# Fitting a helical minibinder to a DUF2993 protein

The target is a DUF2993 domain-containing protein from Armatimonas: MRRAVLVCAMLLALVGCARPGEKKAERMVEELLPSYLGPAKSYRAQVKAASLGALMRGRVRTVQIIGREVQLLPELTVAELRVDAAEIEVDRERASLKSVGEARFTARIDEAELNRLVRTRRPRLADLRVQLRGRYVSVQVTPELLGHPTVPIQVEGNLLSKGGGVALDFEPDKARLLIVPIPKPLLDFVAERLNPVVDFSGLRAPIRVESAEAKGGYLLLRGFLPPESVTNLRLSR

The starting design is a 73-residue minibinder: MSYSEKLVKEMKKFYEKELKELEKKSGKDSDDVKELKKIYKKAVKEIKENGSDKLSKKGQYFYFAFQASYLLD

Backbone model:
């Protein structure tokens, strides 16, 4: 029954244009993405092939993906994930990716999500407040020591890609304890113990972050998926 | 035990750890080791005399490093 339906669908696509096959592939991609990139509010895919024959042989020219509220890691949900891939080859018998010529992504992380991430990972810093100020990251905290409030700490810096693209680090630039500037070696001491803020090395679809830019109210990540790292990734549910 | 006494006790633990590591890295007679000892003694003295709210610049530097180590532990 299911094989006969698949064969009939393929034969009908052979007599028509490639667009009905592309729409079927789009739905297949959308159904598989949660197992790959994580649960999301939605995924939408656009698939284009050179021809129906190419598509039936598992050759795709481009795939464009938009994911909304994608839980990329257990502790991190991105507000929007865009992926643009080209020159994709699928092994249809193994239901796996054979190769990808090029794949790039952007990810938007809202300010609120960065605050939730830090508070979840650092419970002793539950009152920490992160602000994305359009060219820098501002952090404020009044920590408690031994059950007593301390003095306010203010830090400015940037989120940077590190570890060859698998880590997102906070690099402090300036800090104050009340009104007293904190020297760079002390900022480096904190950074060594704080970082990485995010570790992407455990993702099933391995990514490399090239840049992280603070915008007003959100962080924009840009990067790519190394082609050799996606070879033989399974496409089955 | 008062809050200042508890604080000095925890600062001593942090200091002894950091001193041991710095001595291993830079040598017991290095300028870095001498400076760490100096700022520690100053921070402890100031906390005992005035509490943690009225530290000098050097006292603040040690206290900041201690706070970070405690909170990020």
């Amino acid at each position: 029954m299911r094989r006969a339906v698949l064969v009939c669908a393929m034969l009908l696509a052979l007599v028509g244009c490639a667009r009905p096959g592309e729409k079927k592939a789009e739905r297949m991609v959308e159904e598989l993405l949660p197992s790959y990139l994580g649960p999301a509010k939605s995924y939408r895919a656009q698939v284009k092939a050179a021809s129906l024959g190419a598509l039936m042989r598992g050759r795709v020219r481009t795939v464009q993906i938009i994911g909304r509220e994608v839980q990329l890691l257990p502790e991190l949900t991105v507000a929007e994930l865009r992926v643009d891939a080209a020159e994709i080859e699928v092994d249809r018998e193994r239901a796996s990716l054979k190769s990808v010529g090029e794949a790039r992504f952007t990810a938007r992380i809202d300010e609120a999500e960065l605050n939730r991430l830090v508070r979840t990972r650092r419970p002793r810093l539950a009152d920490l407040r992160v602000q994305l100020r359009g060219r820098y990251v501002s952090v404020q905290v009044t920590p408690e020591l031994l059950g007593h409030p301390t003095v306010p700490i203010q830090v400015e810096g940037n989120l940077l890609s590190k570890g060859g693209g698998v880590a997102l680090d906070f690099e402090p630039d300036k800090a104050r304890l009340l009104i007293v500037p904190i020297p760079k070696p002390l900022l480096d001491f904190v950074a060594e113990r704080l970082n990485p803020v995010v570790d992407f090395s455990g993702l099933r679809a391995p990514i490399r972050v090239e840049s992280a830019e603070a915008k007003g109210g959100y962080l924009l990540l840009r990067g790519f998926l190394p082609p050799e790292s996606v070879t033989n990734l399974r496409l089955s549910r | 035990m008062s809050y200042s006494e508890k604080l000095v006790k925890e600062m001593k633990k942090f200091y002894e750890k950091e001193l041991k590591e710095l001595e291993k890295k830079s040598g017991k007679d290095s300028d870095d080791v001498k400076e760490l000892k100096k700022i520690y003694k100053k921070a402890v003295k100031e906390i005992k005399e005035n509490g943690s709210d009225k530290l000098s610049k050097k006292g603040q530097y040690f206290y900041f490093a201690f706070q970070a180590s405690y909170l990020l532990d």

The target site is largely hydrophobic. A helix presents Leu186, Phe189 and Val190, and a loop offers Leu145 and Leu146, while Arg122, Arg124 and Arg193 add positive charge. The binder lays its third helix across this surface, supported by its first. Below, every residue numbered above 73 is the target's, and the rest are the binder's.

All structures and outcomes here are computed, with each mutation's effect inferred from a model's assessment of the predicted interface rather than measured. Each mutant is made from, and compared with, the best sequence so far, called the working design.

## Between the target's loop and helix

The first mutant is Y3F/L22K/E35D/S69D. Tyr3 hydrogen-bonds to the Leu145 backbone and rests against Leu146 and His148, Ser69 grazes Arg193, and Leu22 and Glu35 lie off the interface. Predicted binding is reduced. The model cannot place this binder reliably, so there are no contacts to show which mutation is responsible.

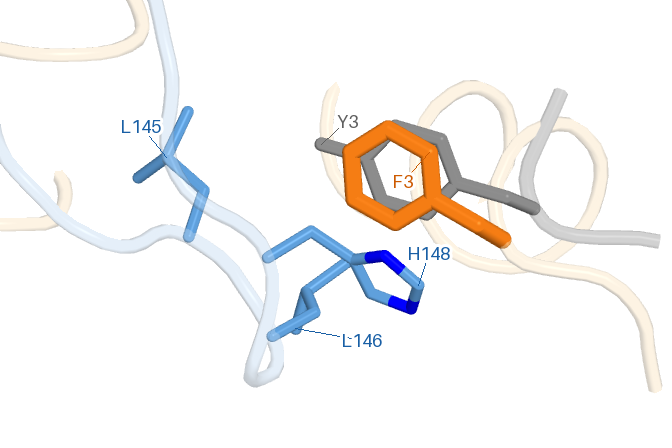
Y3F beside target Leu145, Leu146 and His148, with the old side chain gray, the new one orange and target residues blue. These views use one predicted model apiece and draw its polar contacts as dashes; the text counts only contacts that most of the models share.

Y63L/A65M changes the third helix, where Tyr63 touches Leu145 and Ala65 touches Phe189. The pair is predicted to boost binding and becomes the working design. Met65 reaches Leu186 as well as Phe189, while Leu63 only brushes Leu145 and Tyr3 loses its hydrogen bond. Fuller coverage of the target helix may outweigh those losses.

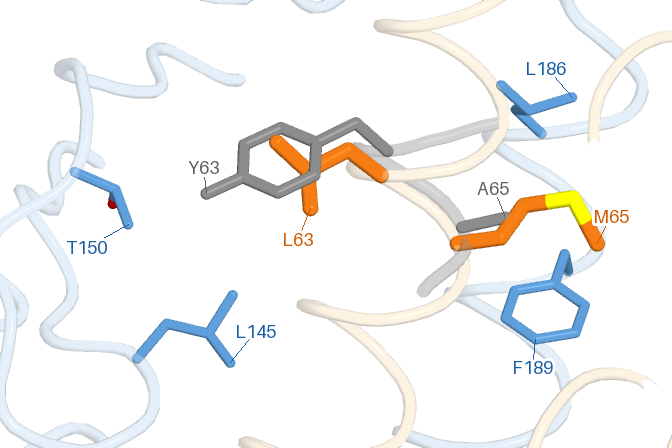
A65M and Y63L with target Leu145, Thr150, Leu186 and Phe189.

In K6E/Q60V/F64L/L72R, the outgoing Lys6 skims Leu146 and Gln60 meets Leu177. Phe64 sits among Ile153, Ile182, Leu186 and Val190, and Leu72 lies against Arg122, Arg193 and Leu194. By the model, this mutant is far less likely to bind. It has no dependable placement, but shrinking an enclosed ring and putting arginine beside target arginines are both plausible costs.

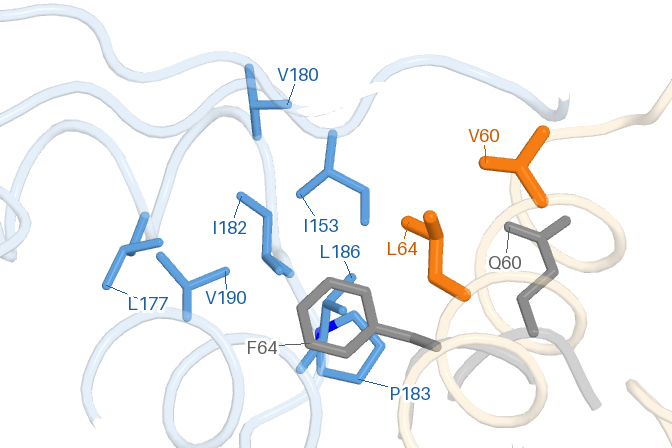
F64L and Q60V with target residues including Ile153, Leu177, Ile182 and Leu186.

A68V enlarges an alanine that faces Phe189. Predicted binding is improved, and the valine is carried forward. It touches both Phe189 and Val190, so its extra methyl groups probably fill spare room along the target helix, although Glu18 stops leaning on Phe189.

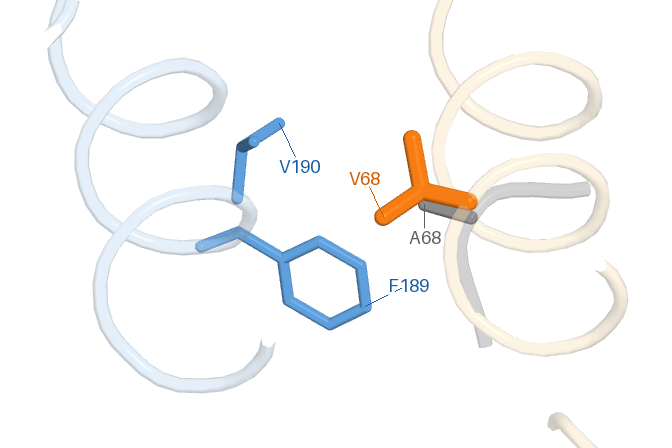
A68V against target Phe189 and Val190.

## The hydrophobic center and its surroundings

F14M/Q60F replaces a ring that meets Phe189 and a glutamine at the fringe of Leu177 and Val180. The model finds this mutant less likely to bind. Phe60 settles against both its neighbors, but Met14 has no lasting target contact, suggesting that the gain does not repay the lost aromatic pairing.

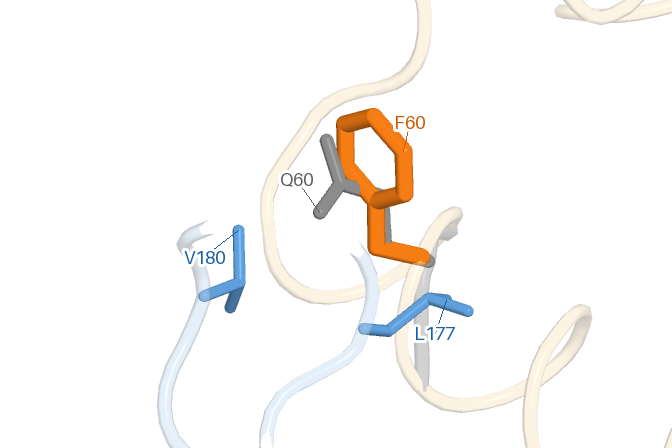
Q60F beside target Leu177 and Val180.

E35D/S52P alters the binder's second helix and a loop, at positions that do not engage the target. Predicted binding is essentially unchanged, and neither mutation is kept. The new residues also stay clear of the target, which probably explains the tolerance.

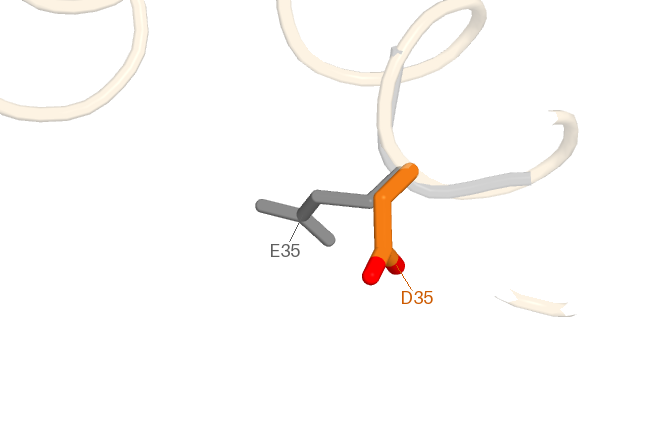
E35D, with no target residue near enough to draw.

F64I swaps out the ring nestled among Ile153, Leu177, Ile182, Leu186 and Val190. This single mutation is predicted to diminish binding sharply. Ile64 retains only Leu177 and Leu186. Being hydrophobic is apparently not enough here, as a short, branched side chain cannot span the pocket the way a phenyl ring does.

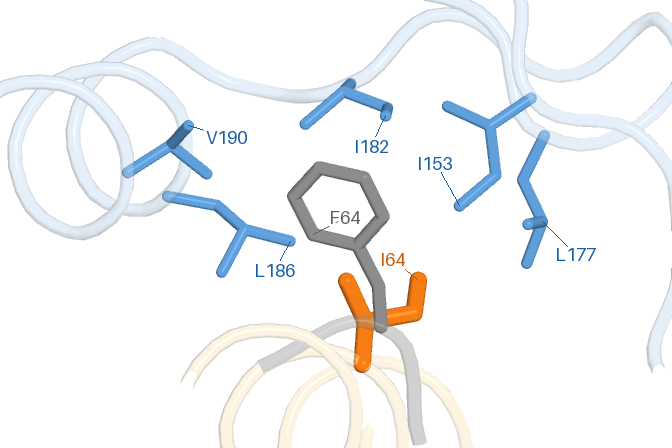
F64I among target Ile153, Leu177, Ile182, Leu186 and Val190.

L55P/M65A changes a loop leucine outside the interface and shortens the methionine that covers Leu186 and Phe189. Predicted binding is greatly reduced. Ala65 reaches only Phe189, which supports a need for a longer side chain, though proline could also strain the loop leading into the third helix.

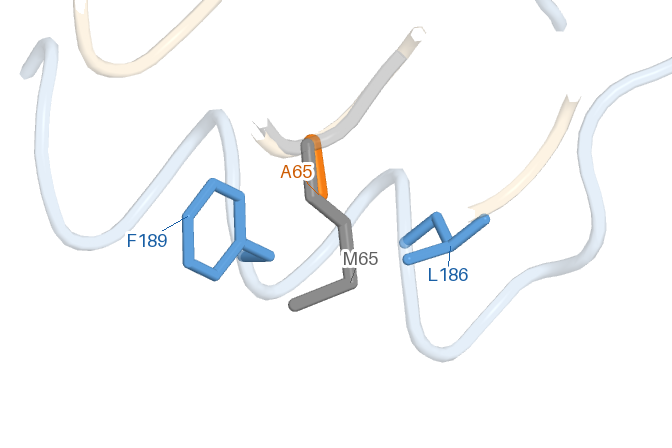
M65A facing target Leu186 and Phe189.

L7Q/E10I/Y61W/Q67T spans both contact helices. Leu7 and Glu10 touch Leu146, Tyr61 lies on Pro183 and Leu186, and Gln67 meets Ile153 and hydrogen-bonds to Thr150. The combination is predicted to diminish binding. Trp61 adds a hydrogen bond to the Pro181 backbone, and Gln7 and Ile10 reach Leu145. However, Thr67 lacks the Thr150 bond and Val68 leaves Phe189, losses that may count for more.

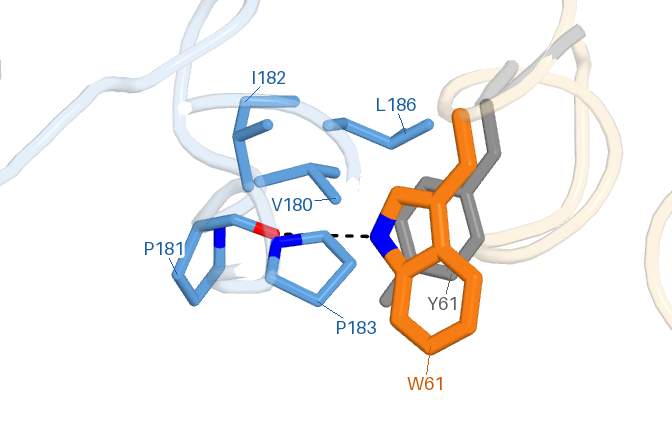
Y61W with target Val180 through Pro183 and Leu186.

## The two ends of the binder

Y3L/Y61L/V68F/L72Q replaces Tyr3 at Leu146 and His148, Tyr61 at Pro183 and Leu186, Val68 at Phe189 and Val190, and Leu72 at Arg122, Arg193 and Leu194. Binding becomes much less likely, by the model. No clear arrangement emerges, so explanations are tentative: phenylalanine may overfill the space that suits valine, and glutamine gives up leucine's hydrophobic surface.

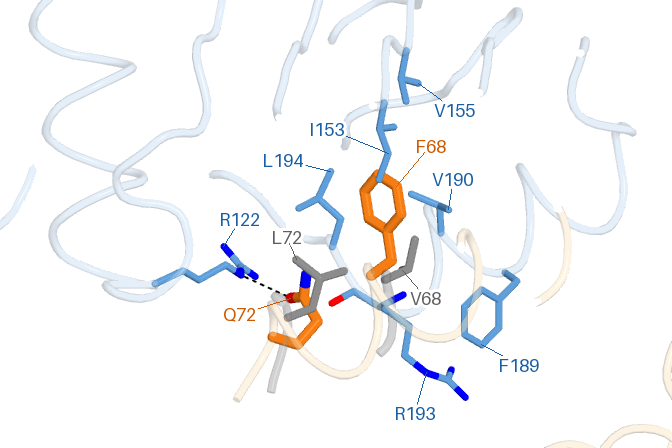
L72Q and V68F with target residues including Arg122, Phe189, Val190 and Arg193.

Y3F/L22Y/Q60A/M65L revisits Tyr3, still on Leu146 and His148. Leu22 has no target partner, Gln60 lightly touches Leu177 and Val180, and Met65 covers Leu186 and Phe189. Predicted binding is improved, and all four mutations enter the working design.

Phe3 now meets His148 and Thr150, Ala60 rests on Val180, and Leu65 keeps methionine's partners. Leu63 gains Val151 and Leu177 and Phe64 gains Ala175, while Leu7 and Glu10 release Leu146. The third helix may be seating more closely, though no single mutation can take the credit.

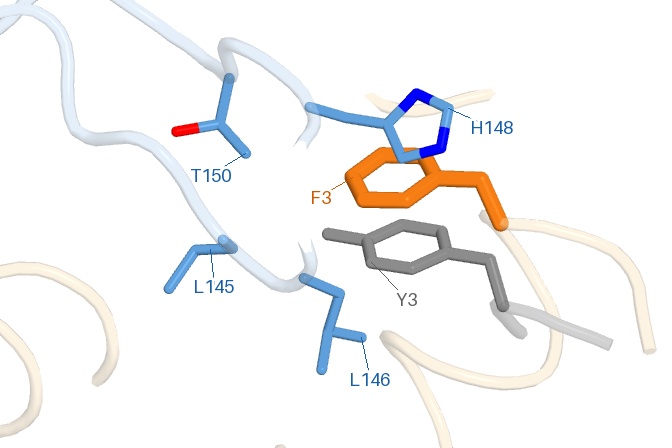
Y3F near target Leu145, Leu146, His148 and Thr150.

Next comes E18K/K57R/L71F/L72P. Glu18 touches Phe189 and forms a salt bridge with Arg193, and Lys57 grazes Val180. Leu71 fits among Arg124, Leu125, Val141 and Pro143, while Leu72 meets Arg122, Leu125, Arg193 and Leu194. Predicted binding is severely reduced, and the model settles on no convincing complex. Lysine could repel Arg193, phenylalanine could crowd its niche, and proline could distort the helix end.

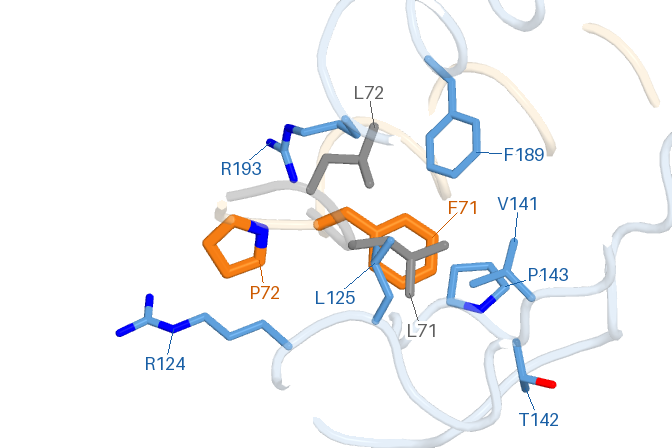
L71F and L72P with target residues including Arg124, Leu125, Pro143 and Arg193.

F3Y/K6L/F64M/Q67M affects Phe3 at His148 and Thr150, Lys6 at Leu146, and Phe64 in its pocket. It also replaces Gln67, which now hydrogen-bonds to Thr150 and the Val151 backbone. The model rates this mutant far less likely to bind and leaves its position uncertain. Methionine offers neither a flat ring nor a hydrogen-bonding amide, so either third-helix mutation could be costly.

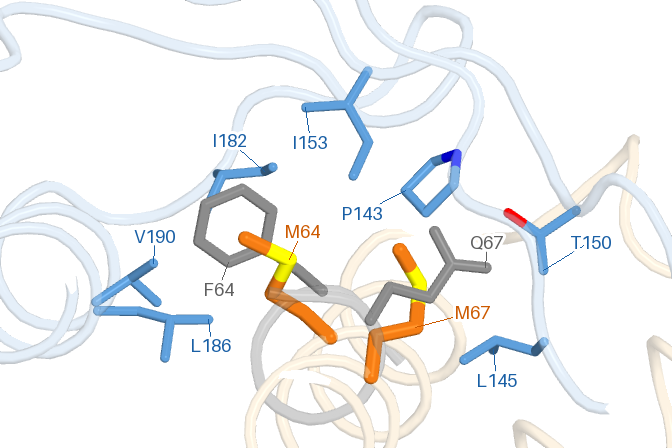
F64M and Q67M with target residues including Thr150, Ile153, Ile182 and Val190.

In K6Q/V44A/S69D/D73S, the original Lys6 touches Leu146, Val44 is off the interface, Ser69 meets Phe189, and Asp73 forms a salt bridge with Arg124. Together these mutations are predicted to boost binding, and they are kept.

Gln6 and Asp69 hold the same partners, Ser73 only skims Arg124, and Tyr70 gains Glu144. With a salt bridge gone, the contacts do not readily explain the gain, although Asp69 may suit the positive charge of nearby Arg193. Both S69D and Y3F were in the first mutant, a reminder that a group's result need not apply to each member.

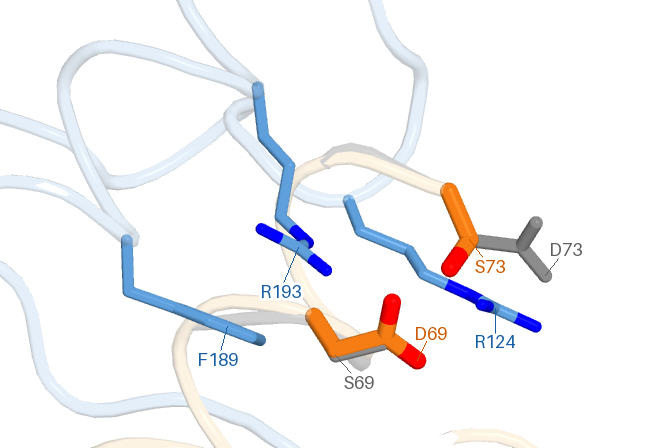
S69D and D73S near target Arg124, Phe189 and Arg193.

## Along the target's Pro143 to Val151 loop

D69L/L71Y replaces the aspartate beside Phe189 and the leucine held by Arg124, Leu125, Val141 and Pro143. Predicted binding is strongly reduced. Tyr71 lies against Glu144 and Leu145 instead, and Leu69 meets Val190, Arg193 and Leu194. Phe14, Glu18 and Val68 all lose their hold on Phe189, suggesting that the bulkier pair shifts the whole binder.

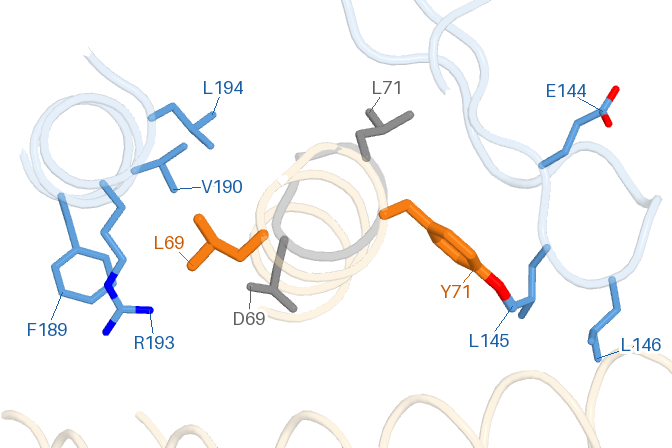
L71Y and D69L with target residues including Glu144, Leu145, Phe189 and Arg193.

Q6E/E10P/E35D/L36F changes Gln6 at Leu146, Glu10 at Leu145, and two second-helix residues with no target partners. This mutant is less likely to bind, by the model. Glu6 hydrogen-bonds to His148, but Pro10 only brushes Leu146, Phe3 loses Leu145, and Tyr70 no longer rests on Glu144. Proline may disturb the first helix and loosen its fit against the loop.

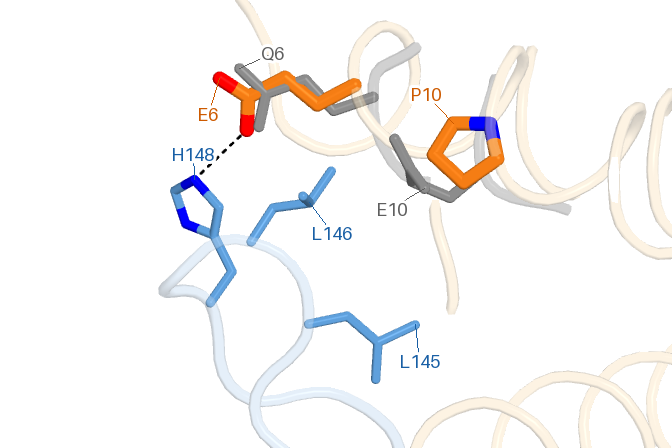
Q6E and E10P beside target Leu145, Leu146 and His148.

Y70N removes a ring that lies against Arg124, Glu144 and Leu145 and hydrogen-bonds to the Glu144 backbone. The mutation is predicted to diminish binding. Asn70 keeps Leu145 and the bond from its own backbone to Arg124, but loses the rest. It is probably too short to bridge the two target loops as tyrosine does.

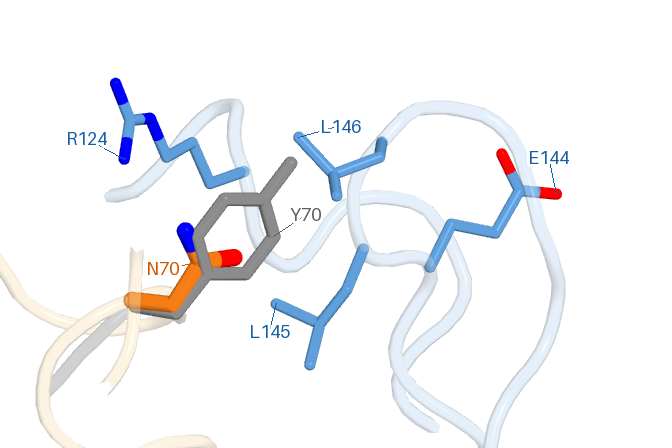
Y70N with target Arg124, Glu144, Leu145 and Leu146.

E18Y/L65F/Q67I/Y70W replaces that same tyrosine, along with Glu18 at Phe189 and Arg193, Leu65 at Leu186 and Phe189, and Gln67 at Pro143, Thr150 and Val151. Predicted binding is greatly reduced. Trp70 keeps tyrosine's neighbors but not its bond to Glu144. Tyr18 disengages, Phe65 holds only Phe189, and Ile67 only Pro143. The lost salt bridge and hydrogen bonds probably contribute, as may the retreat of Phe14 and Val68 from Phe189.

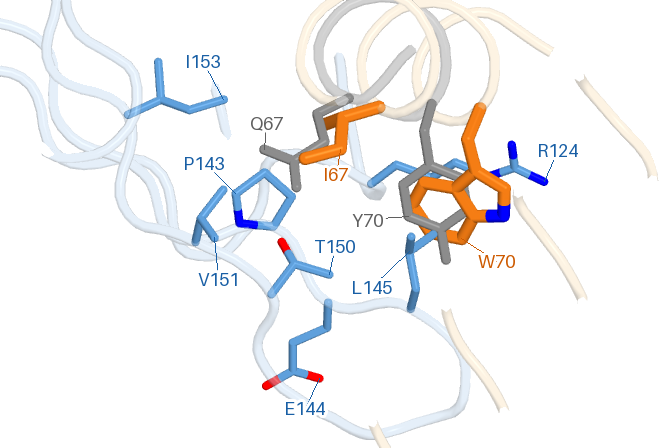
Y70W and Q67I with target residues including Arg124, Pro143, Glu144 and Thr150.

## The whole interface

The best design is the working design reached with K6Q/V44A/S69D/D73S. In all, it carries Y3F/K6Q/L22Y/V44A/Q60A/Y63L/A65L/A68V/S69D/D73S. Its predicted binding is greatly improved over the start, and the model is confident of its interface.

Its sequence is: MSFSEQLVKEMKKFYEKELKEYEKKSGKDSDDVKELKKIYKKAAKEIKENGSDKLSKKGAYFLFLFQVDYLLS

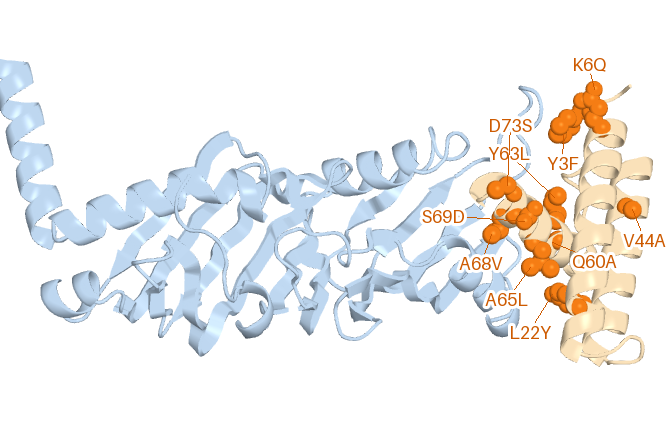
The final complex, with the target pale blue, the binder pale orange and side chains that differ from the start as orange spheres.

The predictions favor a third helix with carefully sized hydrophobic side chains. The clearest evidence is for a phenyl ring at binder position 64, valine rather than alanine at 68, and tyrosine rather than asparagine at 70. Combined mutations point less directly to leucine or methionine at 65 and leucines at 71 and 72, with Ala60 and Leu63 also fitting well.

Around that center, the model appears to prefer Phe14 against target Phe189, Glu18 paired with target Arg193, and the Gln67 amide bonded to target Thr150 and Val151. It disfavors mutants that remove the ring at 64, put aromatic bulk at 68 or 71, give up those polar links, or bring proline into the contact helices.